Designing a minibinder for adenosyl cobinamide kinase/adenosyl cobinamide phosphate guanylyltransferase

Target, from Bacillaceae: MHFVTGGAFNGKRKWVKDHYSEYLSKQWHCFYEEVHLPELTASTVVIEGVEQWVKAELKQLRKAETVREKWKQQLQLLADWEKEDLNRKLVLIGNDLSKGIVPMDSFLRNWRDVTGWCYQDIVHQSERVDIIWYGLNQQLK

Starting binder: SSARRDLLLKQLKQALKEAKGANSEELKKIIRMVKDLLENFGSPEFVPYLEELDAAMAALEADEDDDSAFVAEMIHALEFVIEHVMSVVEHVFQ

A model of the two together, with the target as the first chain:
Amino acid sequence: MHFVTGGAFNGKRKWVKDHYSEYLSKQWHCFYEEVHLPELTASTVVIEGVEQWVKAELKQLRKAETVREKWKQQLQLLADWEKEDLNRKLVLIGNDLSKGIVPMDSFLRNWRDVTGWCYQDIVHQSERVDIIWYGLNQQLK
Amino acid sequence: SSARRDLLLKQLKQALKEAKGANSEELKKIIRMVKDLLENFGSPEFVPYLEELDAAMAALEADEDDDSAFVAEMIHALEFVIEHVMSVVEHVFQ
């Protein structure tokens, strides 16, 4: 599993597109467009907007621990899917919410915290982690 | 004053509403409008958000592909900035 993070305007999407440009069987899912994850039909799957999924689920479920548990179950299904075939690659993209001013609004603060917990769960499952800053990657794992 | 604060909040709420479903050109207009609102209000509390809005404009100006996923990401990123600014206005400038 490959996790790619960094600030919202730092070029994460373009970097992933360029990094995986040689892969032929790609499926892109954008949580900014649709929070429901479809059937995985390609060998390489890119899922972007993990923090948007967290925001949508937190609005609906209202409990941080419930959202994190739902994410852990979803993440385990994705990890199992990747392990079933050596040709499969899962890429997760999410905006780093931990930088900048901590919001005073309770929902926005809760969203920031839950997203951070969900990202820790991704990092634990990932073989590779990159931070993108101004279009440049820094590999952390 | 309370009146300046309440007017700013009303204008930011309207900007947030207009951002939903906006296209790239509409987003550029909204970014310019929000920047003007914050600059005219003149608080140093807004400096980090003005920097984020500049970065958002640069990203929109650099994108040539009109990719629906890119535009959807930009809408949510702009909403994030506006929501945080509204939180500062509500809690800092009571």
């Amino acid at each position: 599993m490959h996790f790619v993070t960094g600030g919202a305007f730092n070029g994460k999407r373009k970097w992933v597109k360029d990094h995986y440009s040689e892969y032929l069987s790609k499926q892109w899912h954008c949580f900014y467009e649709e929070v429901h994850l479809p059937e995985l039909t390609a060998s390489t799957v890119v899922i972007e907007g993990v923090e948007q999924w967290v925001k949508a689920e937190l609005k609906q479920l209202r409990k941080a621990e419930t959202v994190r548990e739902k994410w852990k179950q979803q993440l385990q299904l994705l990890a199992d899917w990747e392990k079933e075939d050596l040709n499969r690659k899962l890429v997760l993209i999410g905006n780093d919410l931990s930088k900048g001013i901590v919001p005073m609004d309770s929902f926005l603060r809760n969203w920031r915290d839950v997203t951070g917990w969900c990202y820790q769960d991704i990092v634990h499952q990932s073989e590779r982690v990159d931070i993108i800053w101004y279009g440049l990657n820094q590999q952390l794992k | 004053s309370s009146a300046r604060r309440d007017l700013l909040l009303k204008q930011l709420k309207q900007a947030l509403k207009e951002a939903k479903g906006a296209n790239s050109e509409e987003l550029k207009k909204i970014i310019r409008m929000v920047k003007d609102l914050l600059e005219n209000f003149g608080s140093p509390e807004f400096v980090p958000y003005l920097e984020e809005l500049d970065a958002a404009m640069a990203a929109l100006e650099a994108d040539e592909d009109d990719d629906s996923a890119f535009v959807a990401e930009m809408i949510h990123a702009l909403e994030f900035v506006i929501e945080h600014v509204m939180s500062v206005v509500e809690h800092v400038f009571q």

None of these binders has been made or tested, and all structures and binding effects are predictions.

What follows from changing binder tyrosine 49 to methionine, histidine 76 to leucine and serine 87 to isoleucine? On the target, Tyr49 contacts Ile101, His76 hydrogen-bonds to Gln52 and the Tyr32 backbone, and Ser87 bonds to the Asp105 backbone.

Result: Predicted binding is greatly reduced, with no reliable placement. Lost hydrogen bonds may contribute, but no single substitution can be blamed.

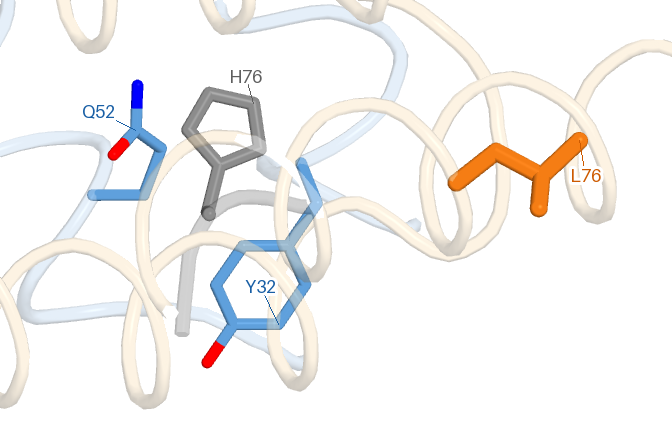
Histidine 76 to leucine on the earlier pose, with the old side chain gray, the new one orange, and target Tyr32 and Gln52 blue. In every panel, a dashed line is a polar contact in that particular model; the text goes by what most predictions agree on, which may be fewer bonds.

What about alanine 72 to arginine, glutamate 83 to lysine and serine 87 to threonine? The original residues meet target Tyr32, Lys55 and Asp105, respectively.

Result: The modelled interaction gets much weaker and the pose is uncertain. One possible cause is that a salt bridge to target Lys55 gives way to repulsion.

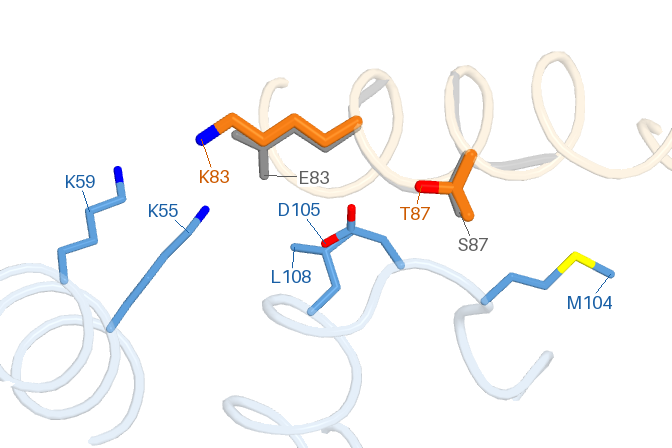
Serine 87 to threonine and glutamate 83 to lysine on the earlier pose, near target Lys55 and Asp105.

Methionine 74, in the binder's fourth helix, rests against target Phe9. What does methionine 74 to glutamine do?

Result: Predicted binding is reduced. Glutamine still reaches Phe9, but its polar amide probably suits the aromatic ring less well.

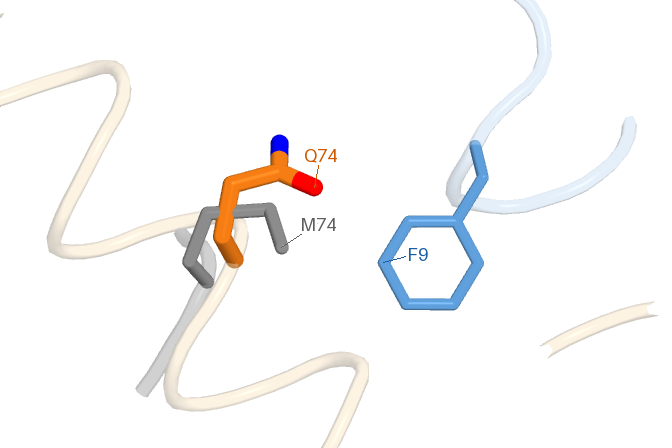
Methionine 74 to glutamine, beside target Phe9.

Binder Glu73 lies against target Tyr32, near the like-charged Glu48. How does glutamate 73 to valine fare?

Result: The modelled interaction weakens, and no dependable pose emerges. Glutamate's length or polarity may matter more than the nearby repulsion.

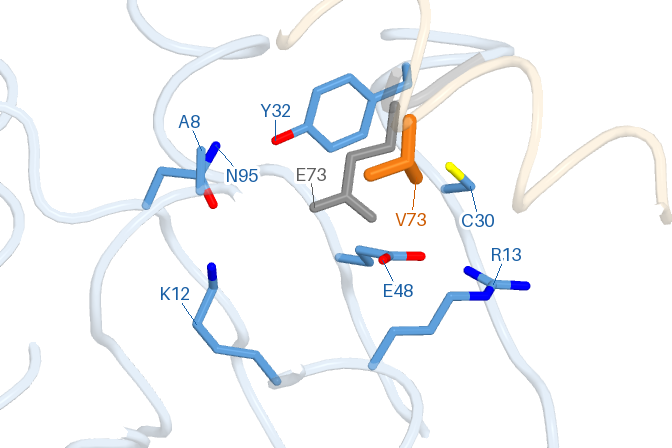
Glutamate 73 to valine, with target Arg13, Tyr32, Glu48 and Asn95.

What happens with serine 87 to glutamate, where the binder hydrogen-bonds to the backbone of target Asp105?

Result: Predicted binding is reduced and the placement is doubtful. A longer, acidic side chain may fit poorly beside the aspartate.

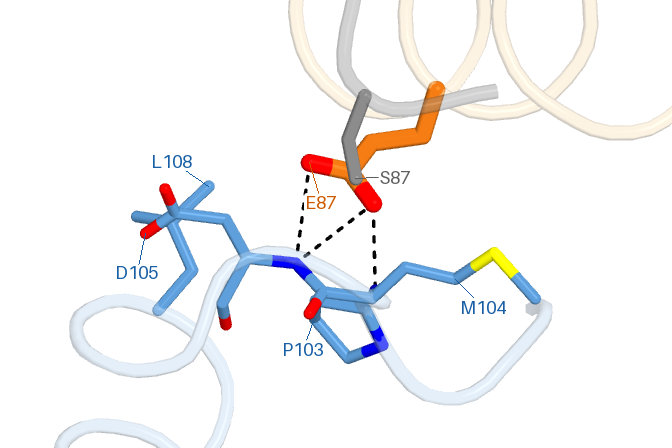
Serine 87 to glutamate, near target Met104 and Asp105.

Binder Glu83 forms a salt bridge with target Lys55. What is the effect of glutamate 83 to valine?

Result: The modelled interaction gets weaker, without a trustworthy pose. Valine cannot pair with lysine, which likely explains the loss.

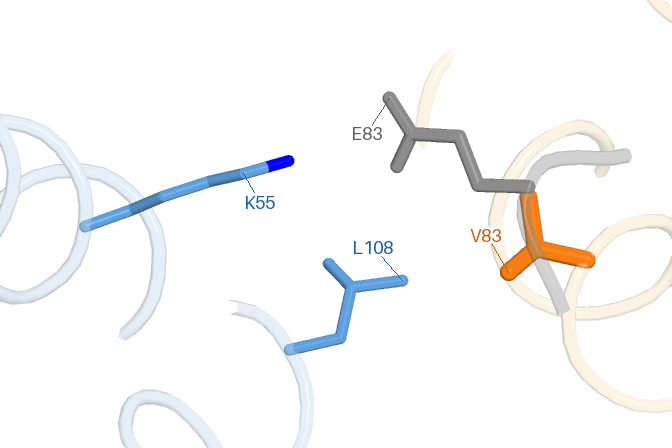
Glutamate 83 to valine, with target Lys55 and Leu108.

How does serine 87 to valine affect the binder where it bonds to target Asp105?

Result: Predicted binding is reduced. Valine touches target Met104 and Asp105 but makes no hydrogen bond, suggesting that a small polar residue fits better.

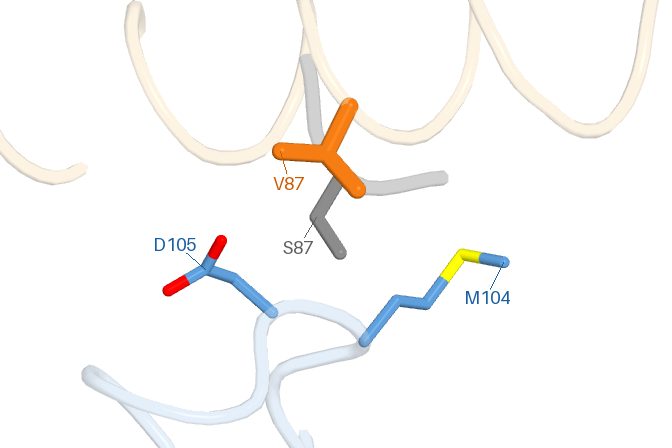
Serine 87 to valine, beside target Met104 and Asp105.

What comes of glutamate 73 to isoleucine, at the binder position next to target Tyr32 and Glu48?

Result: Predicted binding falls sharply, and the pose is unresolved. As with valine, a branched hydrophobic side chain seems ill suited to these partly polar surroundings.

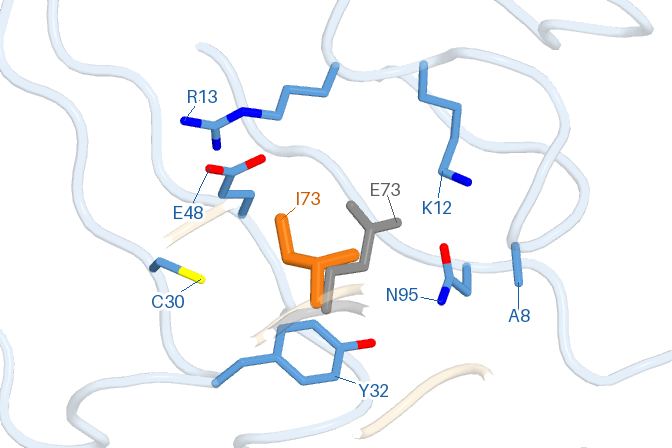
Glutamate 73 to isoleucine, with target Arg13, Tyr32, Glu48 and Asn95.

Glu45, in the binder's third helix, has no lasting target contact. What does glutamate 45 to lysine bring?

Result: The modelled interaction gets stronger, and this variant becomes the current lead. Lys45 only grazes target Ile101, and binder Asp67 loses its salt bridge to target Lys17, so the contacts do not explain the gain.

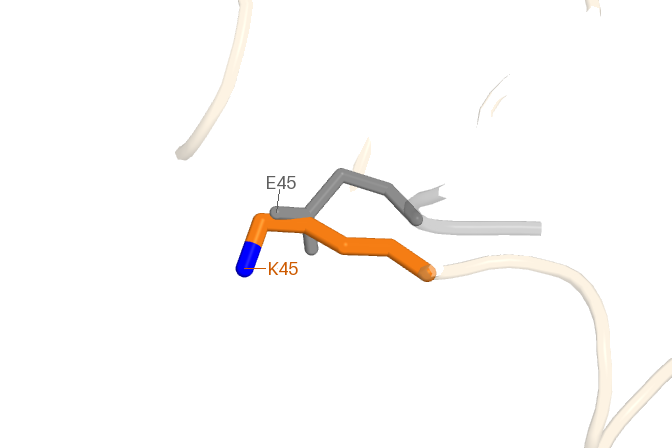
Glutamate 45 to lysine, with no target residue near enough to draw.

What about lysine 29 to arginine, alanine 69 to serine and alanine 77 to valine? Lys29 has no stable target partner, Ala69 touches target Cys30 and bonds through its backbone to Glu33, and Ala77 meets target Phe9.

Result: Predicted binding is improved, and all three substitutions join the current lead. Ser69 hydrogen-bonds to target Glu33, Val77 reaches target Ala8 as well as Phe9, and Arg29 stays unengaged. Added polarity at 69 and fuller packing at 77 may help, though their effects cannot be separated.

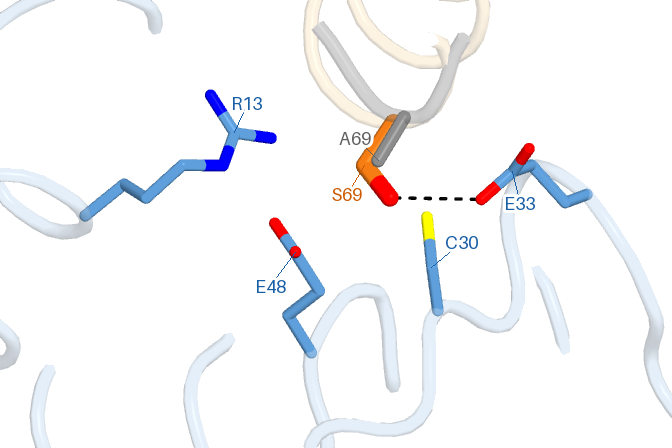
Alanine 69 to serine, with target Arg13, Cys30 and Glu33.

In the current lead, Pro48 touches target Gly100, while Ala56 and Phe70 contact target Phe9. What follows from proline 48 to methionine, alanine 56 to leucine and phenylalanine 70 to leucine?

Result: The modelled interaction is much weaker. Met48 meets target Ile101 and Leu56 keeps Phe9, but Leu70 merely brushes target Arg13. Disturbed packing around Phe9 could be part of the cost.

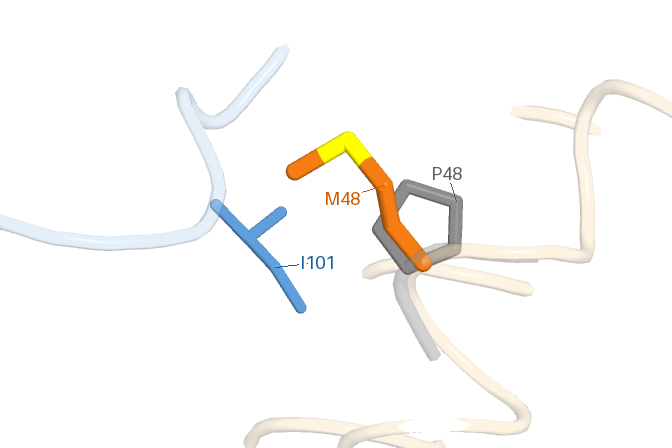
Proline 48 to methionine near target Ile101, with the old binder laid onto the new pose.

How do proline 48 to tryptophan, phenylalanine 80 to leucine and serine 87 to lysine fare together? On the target, Pro48 meets Gly100, Phe80 meets Leu97 and Trp111, and Ser87 bonds to Asp105.

Result: Predicted binding is greatly reduced, despite a salt bridge from Lys87 to target Asp105. Trp48 contacts target Ile101, and Leu80 trades Leu97 for Leu108. Binder residues 70 and 73 leave target Phe9, suggesting that the helix shifts.

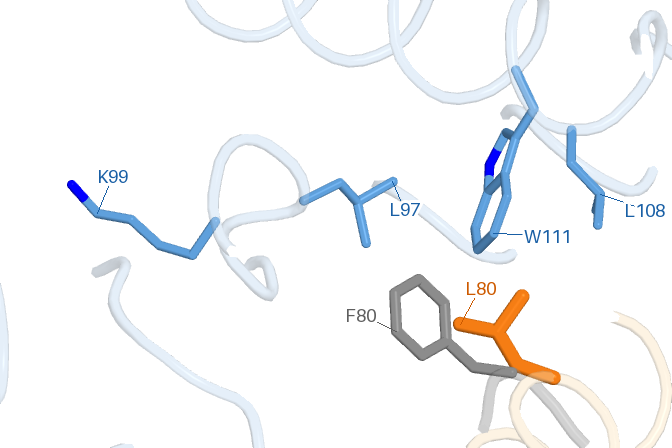
Phenylalanine 80 to leucine, with target Leu97, Leu108 and Trp111.

What of alanine 55 to phenylalanine, alanine 72 to phenylalanine and glutamate 73 to tyrosine? Ala55 has no regular partner, and Ala72 touches target Tyr32. Glu73 now also contacts target Phe9, forms a salt bridge with Arg13 and hydrogen-bonds to Asn95.

Result: The modelled interaction gets far weaker, with no credible pose. The rings may crowd the interface, and tyrosine cannot supply the salt bridge.

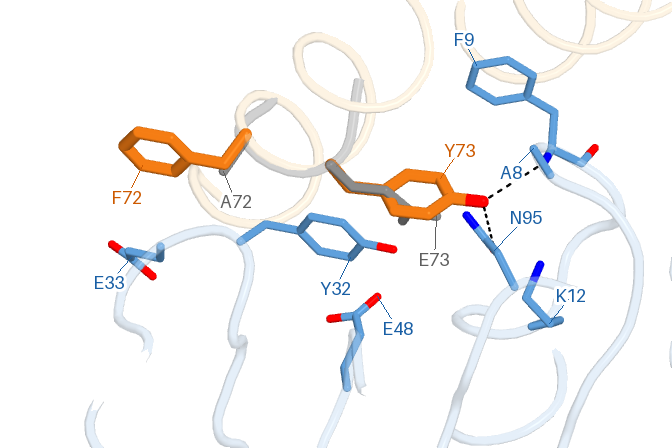
Glutamate 73 to tyrosine and alanine 72 to phenylalanine, near target Phe9, Tyr32 and Asn95.

Ser68, at the start of the binder's fourth helix, hydrogen-bonds to target Glu33. What does serine 68 to proline do?

Result: Predicted binding is reduced. Proline hardly reaches Glu33 and cannot donate a hydrogen bond, the likely reason.

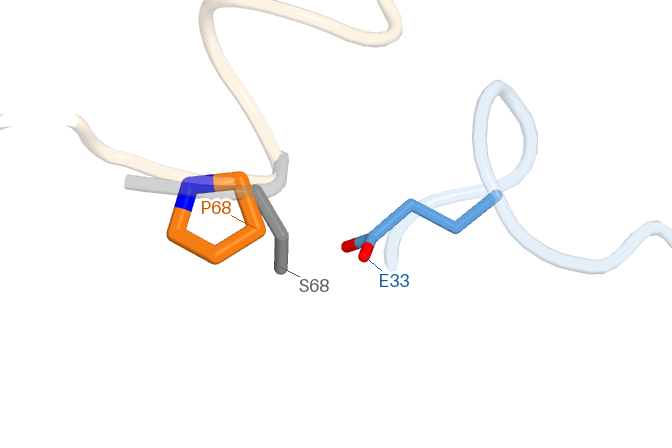
Serine 68 to proline, beside target Glu33.

Near that helix's other end, His91 lies against target Met104 and Asp105. What is the effect of histidine 91 to glutamine?

Result: The modelled interaction weakens. Glutamine retains only Met104, so histidine may fit this loop more closely.

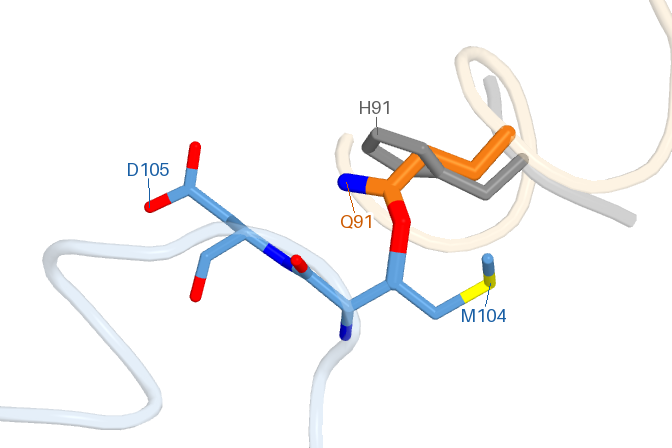
Histidine 91 to glutamine, with target Met104 and Asp105.

Binder Glu83 pairs with target Lys55 and now touches Leu108 too. How does glutamate 83 to isoleucine fare?

Result: Predicted binding drops steeply. Isoleucine loses the salt bridge and only skims Leu108. Like the valine variant, it points to the value of a negative charge here.

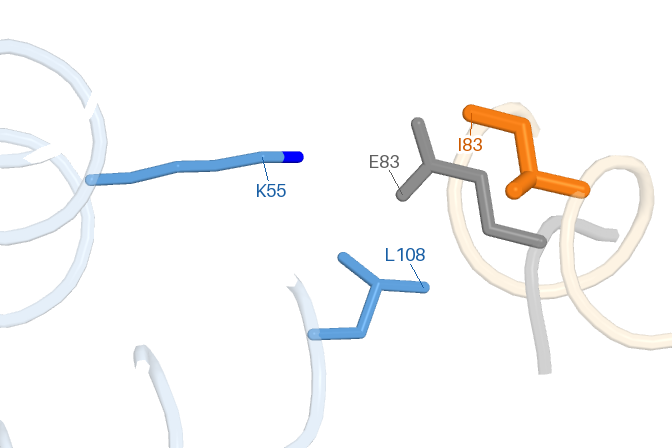
Glutamate 83 to isoleucine, with target Lys55 and Leu108.

What follows from tyrosine 49 to phenylalanine, phenylalanine 70 to tyrosine and histidine 91 to phenylalanine? On the target, Tyr49 grazes Gly100 and Ile101, Phe70 contacts Phe9, and His91 meets Met104 and Asp105.

Result: The modelled interaction becomes much weaker. Residues 49 and 70 lose their hold on the target and Phe91 keeps only Met104, so the cost may be shared.

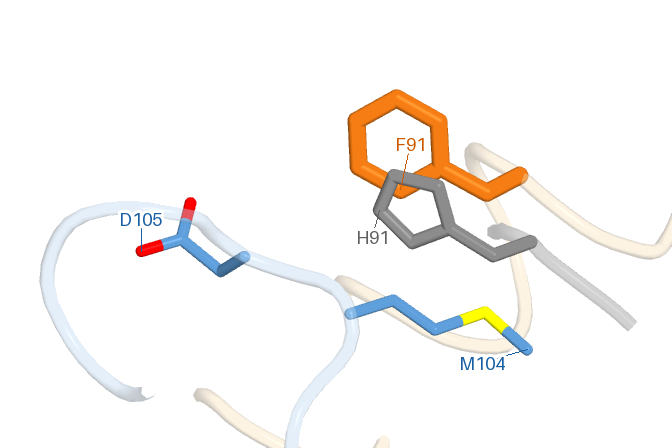
Histidine 91 to phenylalanine in the combined variant, with target Met104 and Asp105.

What does histidine 91 to phenylalanine do alone, at the contact with target Met104 and Asp105?

Result: Predicted binding is reduced, though less severely, implying that the substitutions at 49 or 70 added to the previous loss. Like glutamine, phenylalanine misses Asp105; histidine's combination of ring shape and polarity may matter.

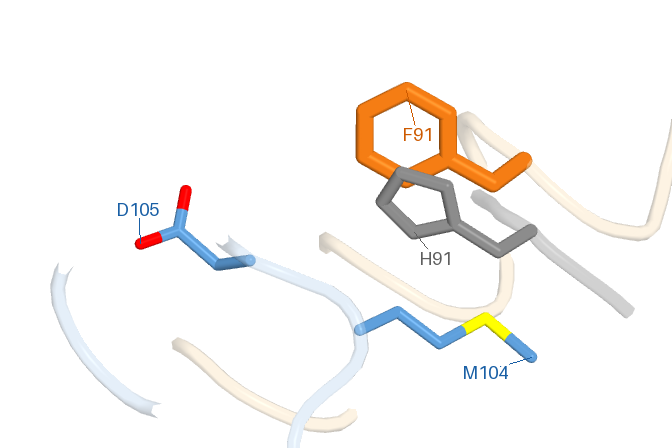
Histidine 91 to phenylalanine alone, with target Met104 and Asp105.

Binder His84 sits against target Pro103, Leu108 and Trp111. What comes of histidine 84 to serine?

Result: Predicted binding is improved, and the substitution is kept. Serine makes only light contacts, while binder Tyr49, Glu52 and Phe80 gain target Ile101 and some other contacts lapse. Removing bulk may let the helices settle closer to this loop.

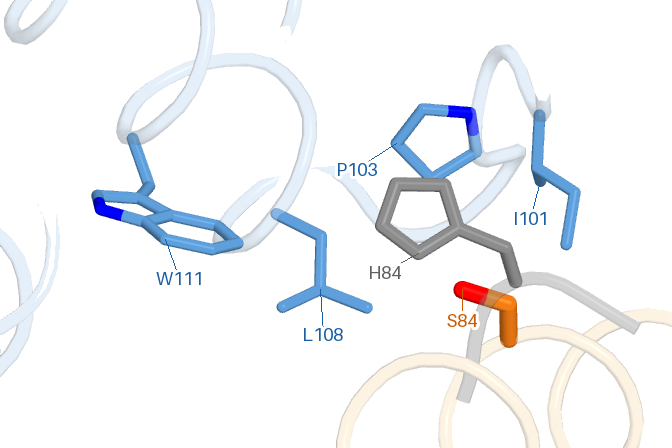
Histidine 84 to serine, with target Ile101, Pro103, Leu108 and Trp111.

This variant is the best overall, with a confidently modelled interface and predicted binding far better than at the start. It carries lysine 29 to arginine, glutamate 45 to lysine, alanine 69 to serine, alanine 77 to valine and histidine 84 to serine.

Final binder: SSARRDLLLKQLKQALKEAKGANSEELKRIIRMVKDLLENFGSPKFVPYLEELDAAMAALEADEDDDSSFVAEMIHVLEFVIESVMSVVEHVFQ

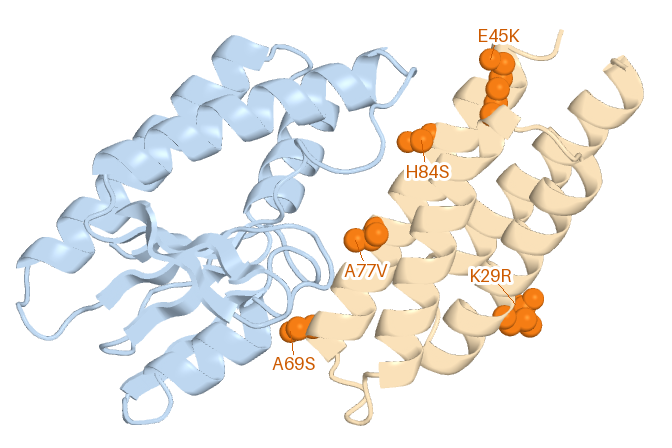
The final complex, with the target pale blue, the binder pale orange and side chains that differ from the start as orange spheres.

The predictions favor a binder whose fourth helix combines hydrophobic packing with specific polar contacts. Binder Met74 and Val77 cover target Phe9, while Phe80 sits among target Ile101, Pro103, Leu108 and Trp111. Glutamates at 73 and 83 pair with target Arg13 and Lys55. Ser68 and Ser69 hydrogen-bond to target Glu33, and His76 to target Tyr32 and Gln52, although positions 69, 76, 77 and 80 were never varied alone.

Along the target loop from Ile101 to Asp105, the predictions favor small serines at binder positions 84 and 87 and histidine at 91. Lysine at 45 also helps, for unclear reasons. They disfavor hydrophobic replacements for either paired glutamate, glutamine at 74, proline at 68 and larger side chains at 87.